Biochemist: The target is bacterial cytochrome c: MKRVMFGVLLASCLPMLAWAEGEKAPEREVMKLAPEHETHVRYEMRGFLVSLQGINEALAKQDFEAVARYARQSGAQAPQAAPRGLGKALPPRFREMGSTTHAAFDQLAVDAATMGDTRVVLEQVSGIMKNCIQCHSAYRFGK

The starting minibinder is: SDDALDRFDIEDVLRAYEQSLRRLADNGDSAAAADPSGRSSRDTRERIIRELNDLQQLLMLLLS

Co-folded model of the target and the binder:
Amino acid sequence: MKRVMFGVLLASCLPMLAWAEGEKAPEREVMKLAPEHETHVRYEMRGFLVSLQGINEALAKQDFEAVARYARQSGAQAPQAAPRGLGKALPPRFREMGSTTHAAFDQLAVDAATMGDTRVVLEQVSGIMKNCIQCHSAYRFGK
Amino acid sequence: SDDALDRFDIEDVLRAYEQSLRRLADNGDSAAAADPSGRSSRDTRERIIRELNDLQQLLMLLLS
Repeated sequence: MKRVMFGVLLASCLPMLAWAEGEKAPEREVMKLAPEHETHVRYEMRGFLVSLQGINEALAKQDFEAVARYARQSGAQAPQAAPRGLGKALPPRFREMGSTTHAAFDQLAVDAATMGDTRVVLEQVSGIMKNCIQCHSAYRFGK
Repeated sequence: SDDALDRFDIEDVLRAYEQSLRRLADNGDSAAAADPSGRSSRDTRERIIRELNDLQQLLMLLLS
């Protein structure tokens, strides 16, 4: 698996993240997906990031209609173009966490449109990021 | 091969992103109490937004 690393600034700012506690980070489960399946999963994850960027930019303008629009782009309807067999190829827990993330974007869209409150939106985006962290702490692509 | 991004653990970058979002939320709460003019809070908010944009770009590369 080819990985690309971008400088050392974050690593050098966090020298104690090598677990000064003396414990090793748990090994992630390797997902060995067909190339078209991995490509689609990466595309969906980048779609989440596009939505998050739009949400943050819209929040800076207090444009809660735009927040809702960007959130819906990653809602439950977003994965309708999935390649055949993707669902069976994914670990069930990975699939469940993906579904939860899409649902969280839909809930964010509803709350932004109805409440118009920057703090509520930021807390929900933080919750979405915690879902991202949980999944990425458990899984990685292989091969 | 180009392994420059191998030094970044995507989980660590995601945690930094989430932490920056929490700081952004807290900035809104503390702004009126610390600086009624809003200048310091606005400067801090803009810096945090730039940080989020940088982390966004890094995440896009890690997921490419």

Structural biologist: Every structure here, and every verdict on whether binding rises, falls or holds, is computed rather than measured.

Biochemist: Binder E18, on helix 2, hydrogen-bonds to target S126 and touches M129, K130 and I133. True or false: E18Y changes predicted binding very little.

Structural biologist: False; predicted binding improves, and E18Y is carried forward. Tyrosine loses the hydrogen bond but keeps those neighbours, and its ring probably suits the greasy M129 and I133 better than a carboxylate does. The pose also shifts, letting binder R22 pair with target E123 and S126.

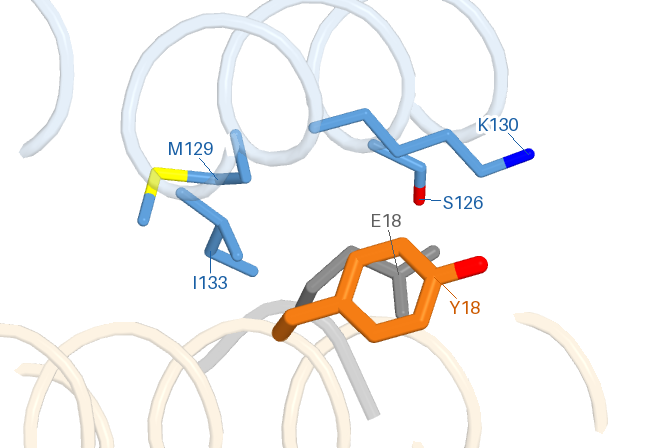
E18Y beside target S126, M129, K130 and I133, with the old side chain gray, the new one orange and target residues blue. These views use one predicted model apiece and draw its polar contacts as dashes; the description keeps to bonds found in a majority of the models.

Biochemist: Binder L63, on helix 3, rests against target M45 and R46, with a backbone hydrogen bond to R46. I'm worried L63F might wreck binding. Should I be?

Structural biologist: Yes, binding is predicted to worsen. Phenylalanine keeps the backbone bond and M45, but trades packing against R46 for target L49 and H136. The ring may fit this spot less comfortably.

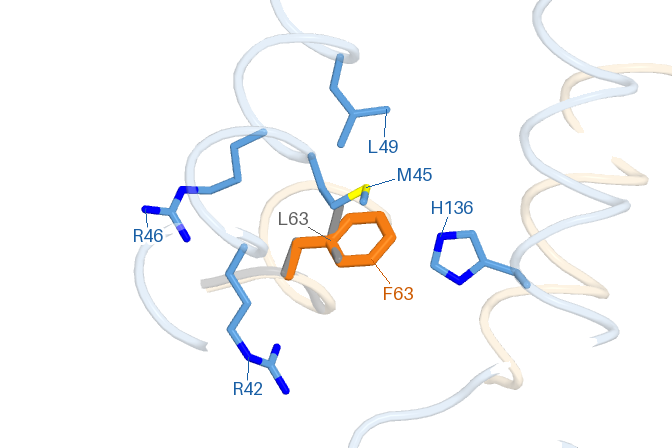
L63F with target M45, R46, L49 and H136.

Biochemist: Binder L24 touches target L122, and binder M60 lies against target R46 and L49. True or false: L24V+M60S strengthens predicted binding.

Structural biologist: False; it comes out much weaker. Valine still reaches L122, while serine abandons methionine's partners to hydrogen-bond with target Q53, and the pose moves. Lost hydrophobic cover is a plausible cause, though neither mutation is isolated.

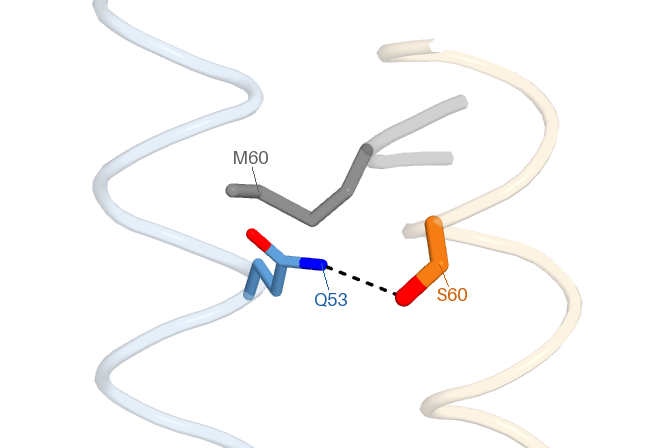
M60S near target Q53, with the old binder overlaid on the new pose.

Biochemist: Binder A25 sits against target L122. Is A25K neutral as far as binding goes?

Structural biologist: Yes, about neutral in the prediction, so the running best stays. Lysine keeps L122 and reaches target E123, while binder R22 loses its bonds to E123 and S126. Gain and loss may cancel.

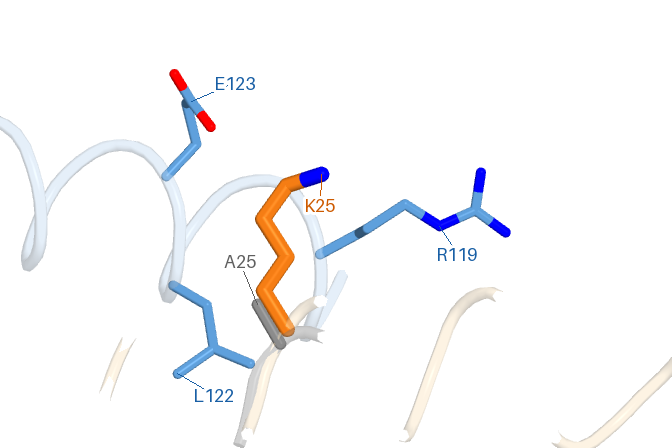
A25K with target R119, L122 and E123.

Biochemist: Binder F8, in a loop, has no stable target partner; binder E11 forms a salt bridge with target R28 and touches S137. True or false: F8Y+E11L changes predicted binding very little.

Structural biologist: False; it deteriorates sharply, and the binder docks differently. Tyrosine only grazes target R46 and V50, and leucine holds nothing steadily. I suspect the lost salt bridge, but this pair alone cannot establish that.

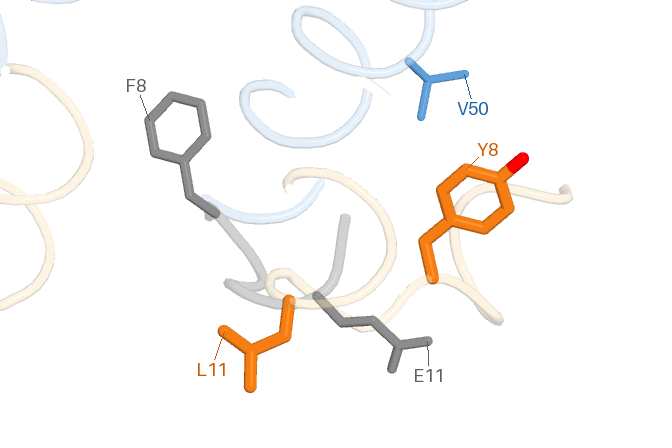
F8Y+E11L and target V50, with the old binder overlaid on the new pose.

Biochemist: Binder Y17 hydrogen-bonds to target N56 and leans on M129. Should I worry about Y17Q?

Structural biologist: Yes, predicted binding falls steeply. Glutamine still touches M129 but loses the N56 bond. It probably lacks both the reach and the broad surface of tyrosine.

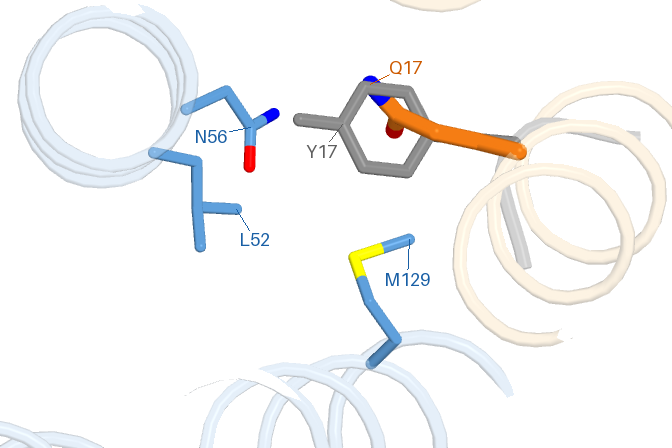
Y17Q with target L52, N56 and M129.

Biochemist: Binder L14 nestles against target M129, C132 and H136. True or false: L14D strengthens predicted binding.

Structural biologist: False; it is far weaker, and no reliable bound arrangement emerges. Burying a carboxylate against this largely nonpolar patch would likely cost too much in lost hydration.

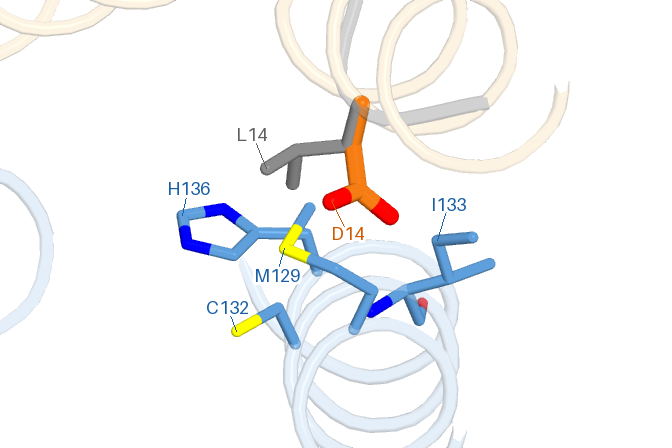
L14D overlaid on the earlier pose, with target M129, C132, I133 and H136.

Biochemist: Take that leucine again, along with binder D29, which forms a salt bridge with target R119. Is L14M+D29E neutral?

Structural biologist: No, it is predicted to be very detrimental. Methionine keeps leucine's partners and adds target I133, and glutamate keeps the bridge. Binder Y18 loses I133 and binder L21 loses target M129, but helix 3 gains contacts, so the contacts don't readily explain so large a drop.

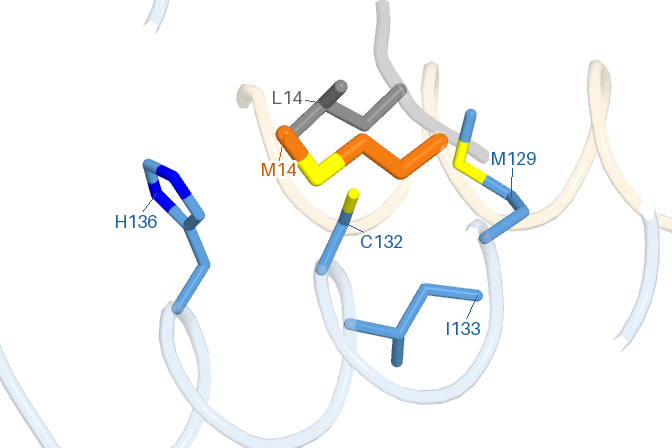
L14M with target M129, C132, I133 and H136.

Biochemist: Binder L21 touches target V125 and M129, and binder R22 bonds to target E123 and S126. True or false: L21A+R22W changes predicted binding very little.

Structural biologist: False; it deteriorates badly, leaving no trustworthy pose. Alanine could leave a hydrophobic gap, and tryptophan cannot form arginine's salt bridge. Either or both could be responsible.

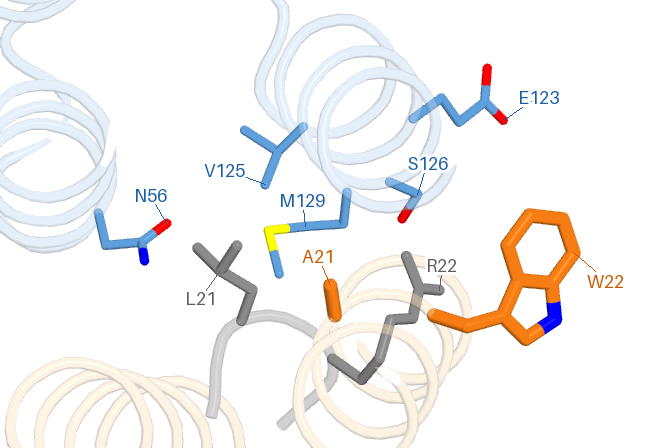
L21A+R22W with target E123, V125, S126 and M129.

Biochemist: Back to binder Y17, with its target partners N56 and M129, plus binder L62, whose backbone hydrogen-bonds to target R42. Might Y17R+L62W wreck binding?

Structural biologist: Yes, predicted binding is much worse, and the binder's placement is uncertain. Losing the tyrosine is suspect, given Y17Q, though the bulky tryptophan could contribute.

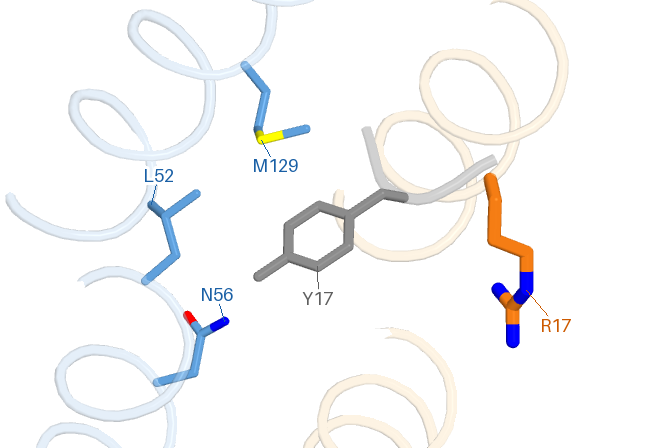
Y17R overlaid on the earlier pose, with target L52, N56 and M129.

Biochemist: Binder D9, in the loop before helix 2, forms a salt bridge with target R28. True or false: D9Q strengthens predicted binding.

Structural biologist: False; it weakens greatly. Glutamine finds no lasting partner, the pose shifts, and binder E11 also loses R28, which now lies near the like-charged binder R7. The acid probably helps anchor this end.

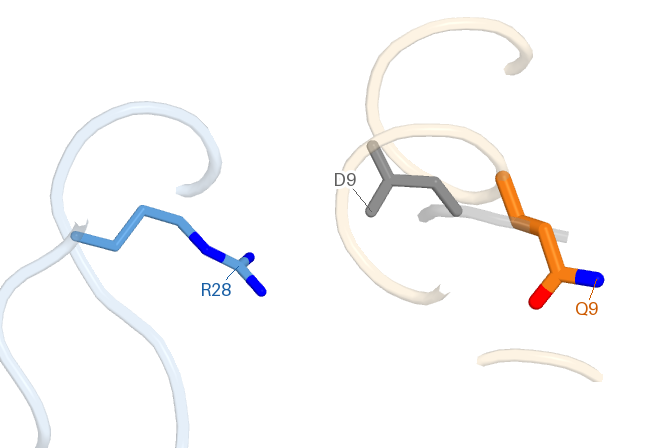
D9Q with target R28.

Biochemist: Is L14A, trimming the binder leucine that meets target M129, C132 and H136, a neutral change?

Structural biologist: No, the model finds it highly detrimental and offers no dependable pose. Alanine brings no charge, so simply leaving this patch unfilled appears costly.

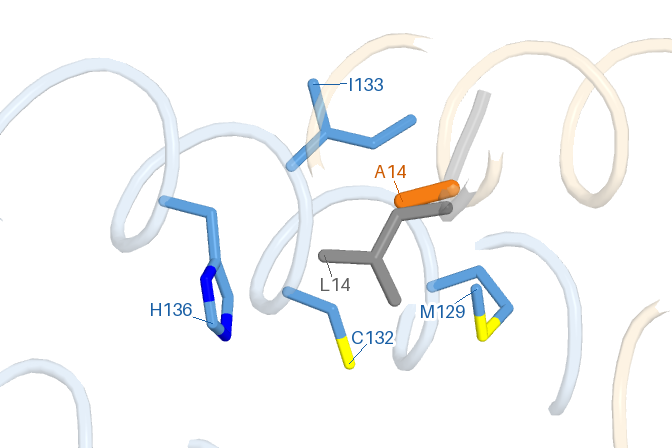
L14A with target M129, C132, I133 and H136.

Biochemist: True or false: Y17R alone, replacing the binder's contact with target N56 and M129, changes predicted binding very little.

Structural biologist: False; it deteriorates severely, again without a convincing pose. So Y17R does harm without L62W. Arginine is long and can donate hydrogen bonds, but a flexible, charged chain seems a poor substitute for the ring.

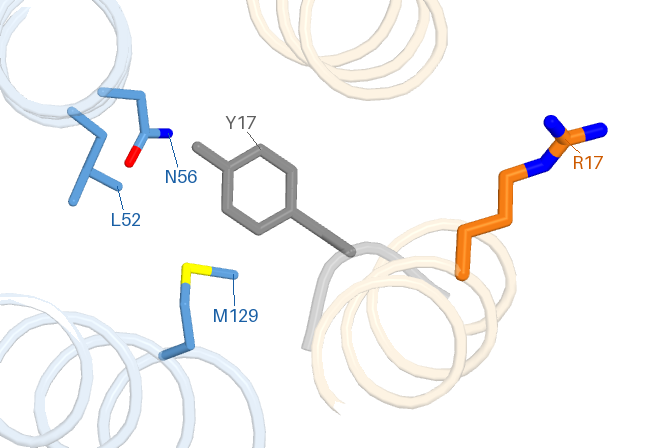
Y17R alone, overlaid on the earlier pose, with target L52, N56 and M129.

Biochemist: Binder R22 pairs with target E123 and S126, while binder Q57 just brushes target Q53. I'm worried about R22D+Q57T. Should I be?

Structural biologist: Yes, binding is predicted to worsen greatly, with no reliable docking. Aspartate could repel E123, and threonine's branching may strain helix 3. Their effects can't be separated here.

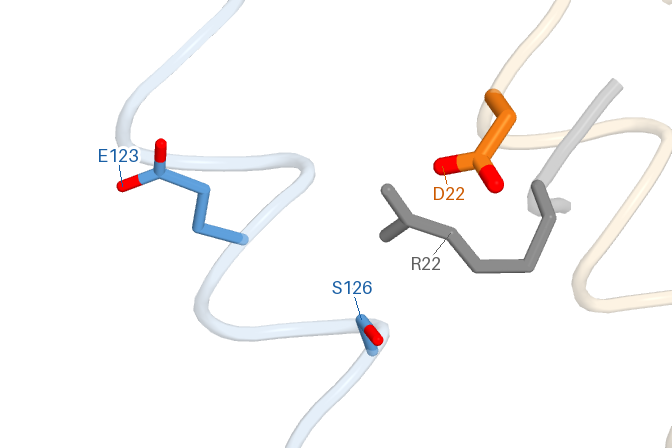
R22D with target E123 and S126.

Biochemist: Binder L21 lies against target V125 and M129. True or false: L21Q strengthens predicted binding.

Structural biologist: False; it gets weaker. Glutamine keeps V125 and hydrogen-bonds to target S126 and the L122 backbone, but both it and binder L14 lose M129. The polar bonds apparently don't repay the lost hydrophobic packing.

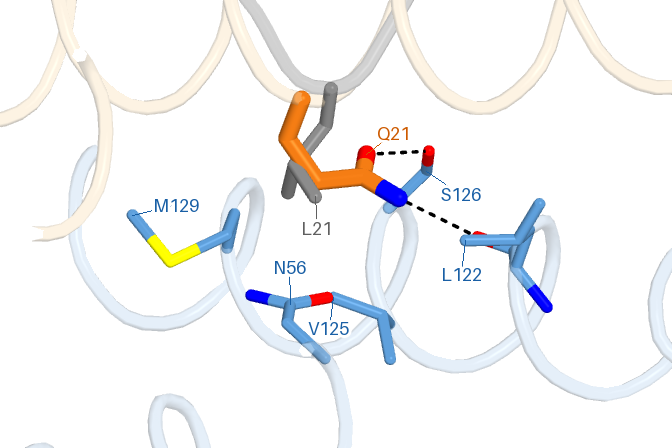
L21Q with target L122, V125, S126 and M129.

Biochemist: Binder L14 meets target M129, C132 and H136. Binder Q56, on helix 3, touches target L49 and Q53, hydrogen-bonding to the former's backbone and to the latter. Is L14F+Q56N neutral?

Structural biologist: No, it is predicted to be beneficial and becomes the running best, joining E18Y. Phenylalanine keeps leucine's partners, and asparagine keeps both neighbours but only the backbone bond. Binder I49 now reaches target A60, and binder L52 meets target N56, while binder L62 and L63 loosen their hold. The ring may fill its patch better, or the shorter amide may draw helix 3 closer; neither can be credited alone.

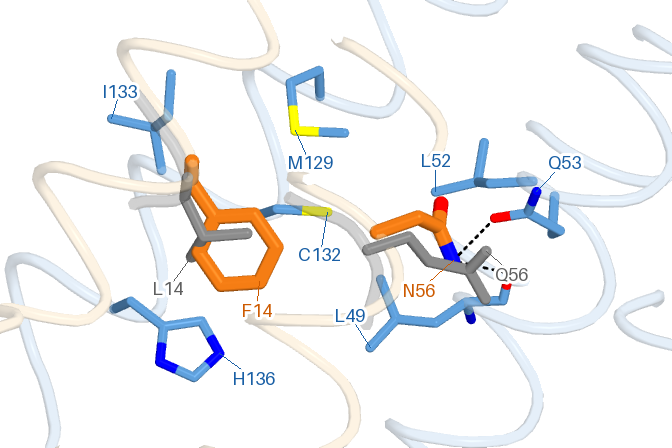
L14F+Q56N with target L49, Q53, M129, C132 and H136.

Biochemist: The binder's new N56 touches target L49 and Q53 and bonds to the L49 backbone; binder L59 also touches L49. True or false: N56T+L59I changes predicted binding very little.

Structural biologist: False; it deteriorates heavily, and no credible pose remains. Both replacements branch near the backbone, which may disturb the helix or its fit around target L49, and threonine may miss the hydrogen bond.

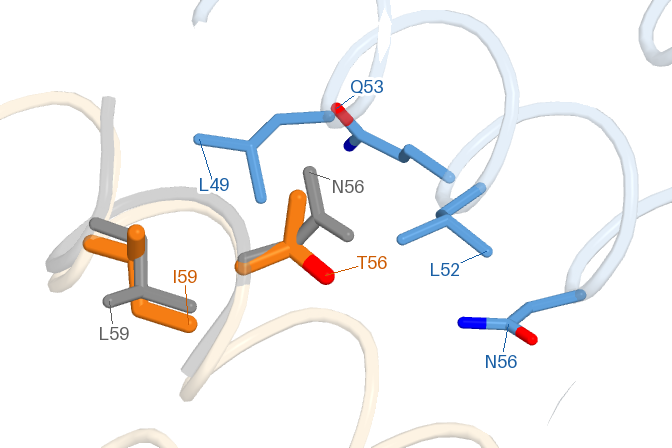
N56T+L59I with target L49, L52, Q53 and N56.

Biochemist: Binder F8 still lacks a stable partner, and binder A25 touches target L122 and makes a backbone hydrogen bond with R119. Might F8Y+A25K wreck binding?

Structural biologist: No, it seems to leave predicted binding alone, and isn't kept. Tyrosine stays unengaged; lysine keeps L122 without the R119 bond, and binder R22 loses target S126. This tolerance points to E11L as the earlier problem in F8Y+E11L, although the background differs.

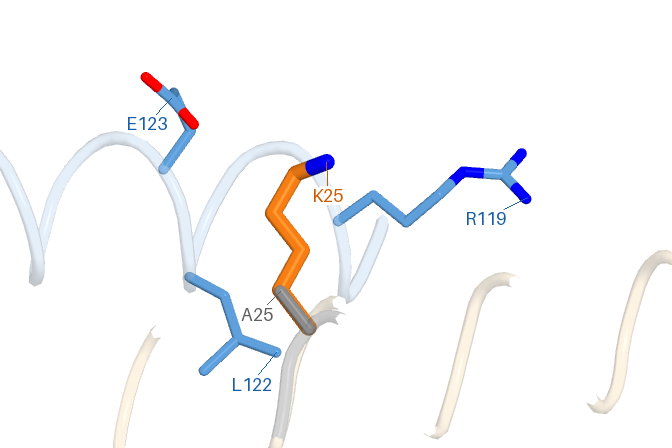
A25K with target R119, L122 and E123.

Biochemist: Binder L63 touches target M45 and keeps its backbone hydrogen bond to R46. True or false: L63P strengthens predicted binding.

Structural biologist: False; it becomes far weaker. Proline makes no steady contact, the pose shifts, and even the distant binder D9, I10 and Y18 lose contacts. Lacking a backbone NH, proline probably distorts the helix end.

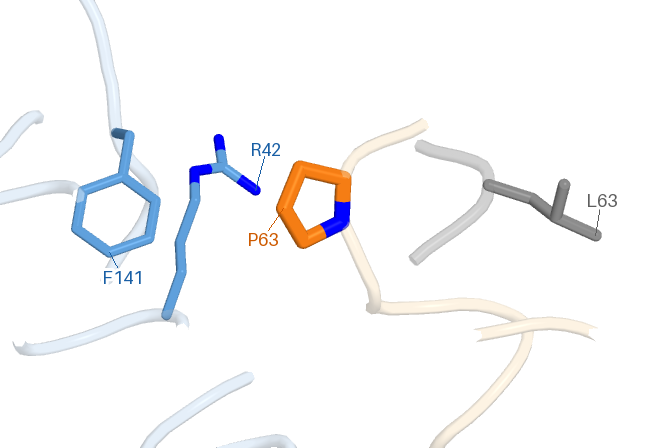
L63P with target R42 and F141, the old binder overlaid on the new pose.

Biochemist: Which design comes out best overall?

Structural biologist: The one carrying L14F+E18Y+Q56N, predicted to bind far better than the start, with a confidently modelled interface: SDDALDRFDIEDVFRAYYQSLRRLADNGDSAAAADPSGRSSRDTRERIIRELNDLNQLLMLLLS

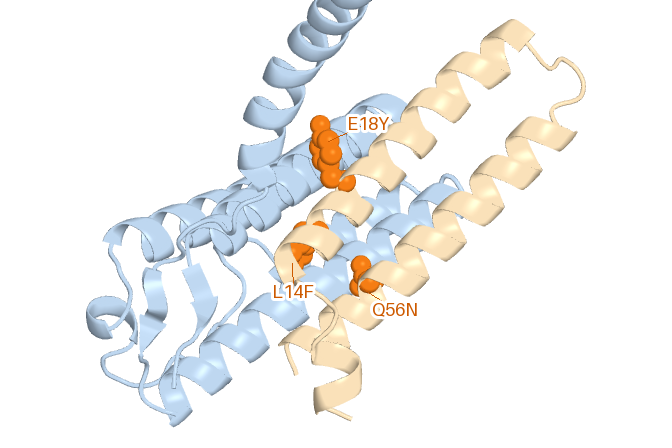
The final complex, with the target pale blue, the binder pale orange and the changed side chains as orange spheres.

Biochemist: What does this target want from a binder?

Structural biologist: The predictions favor large hydrophobic side chains on helix 2, gathered around target M129: binder F14 toward target C132 and H136, Y17 bonding to target N56, Y18 across target I133, and L21 against target V125. Around them, they favor complementary charges, most clearly binder D9 facing target R28, with more tentative support for E11 beside it and for R22 opposite target E123.

On helix 3, they favor a binder amide at 56 bonding to the target L49 backbone, with binder L59 and M60 covering that leucine, although this evidence comes from paired mutations. Leucine at binder 63 fares better than phenylalanine or proline, while positions 8 and 25 tolerate the replacements tried.

They argue against shrinking or charging position 14, replacing the ring at 17 with a flexible polar chain, making 21 polar, or removing the charge at 9. New hydrogen bonds don't appear to make up for lost hydrophobic contact on this surface.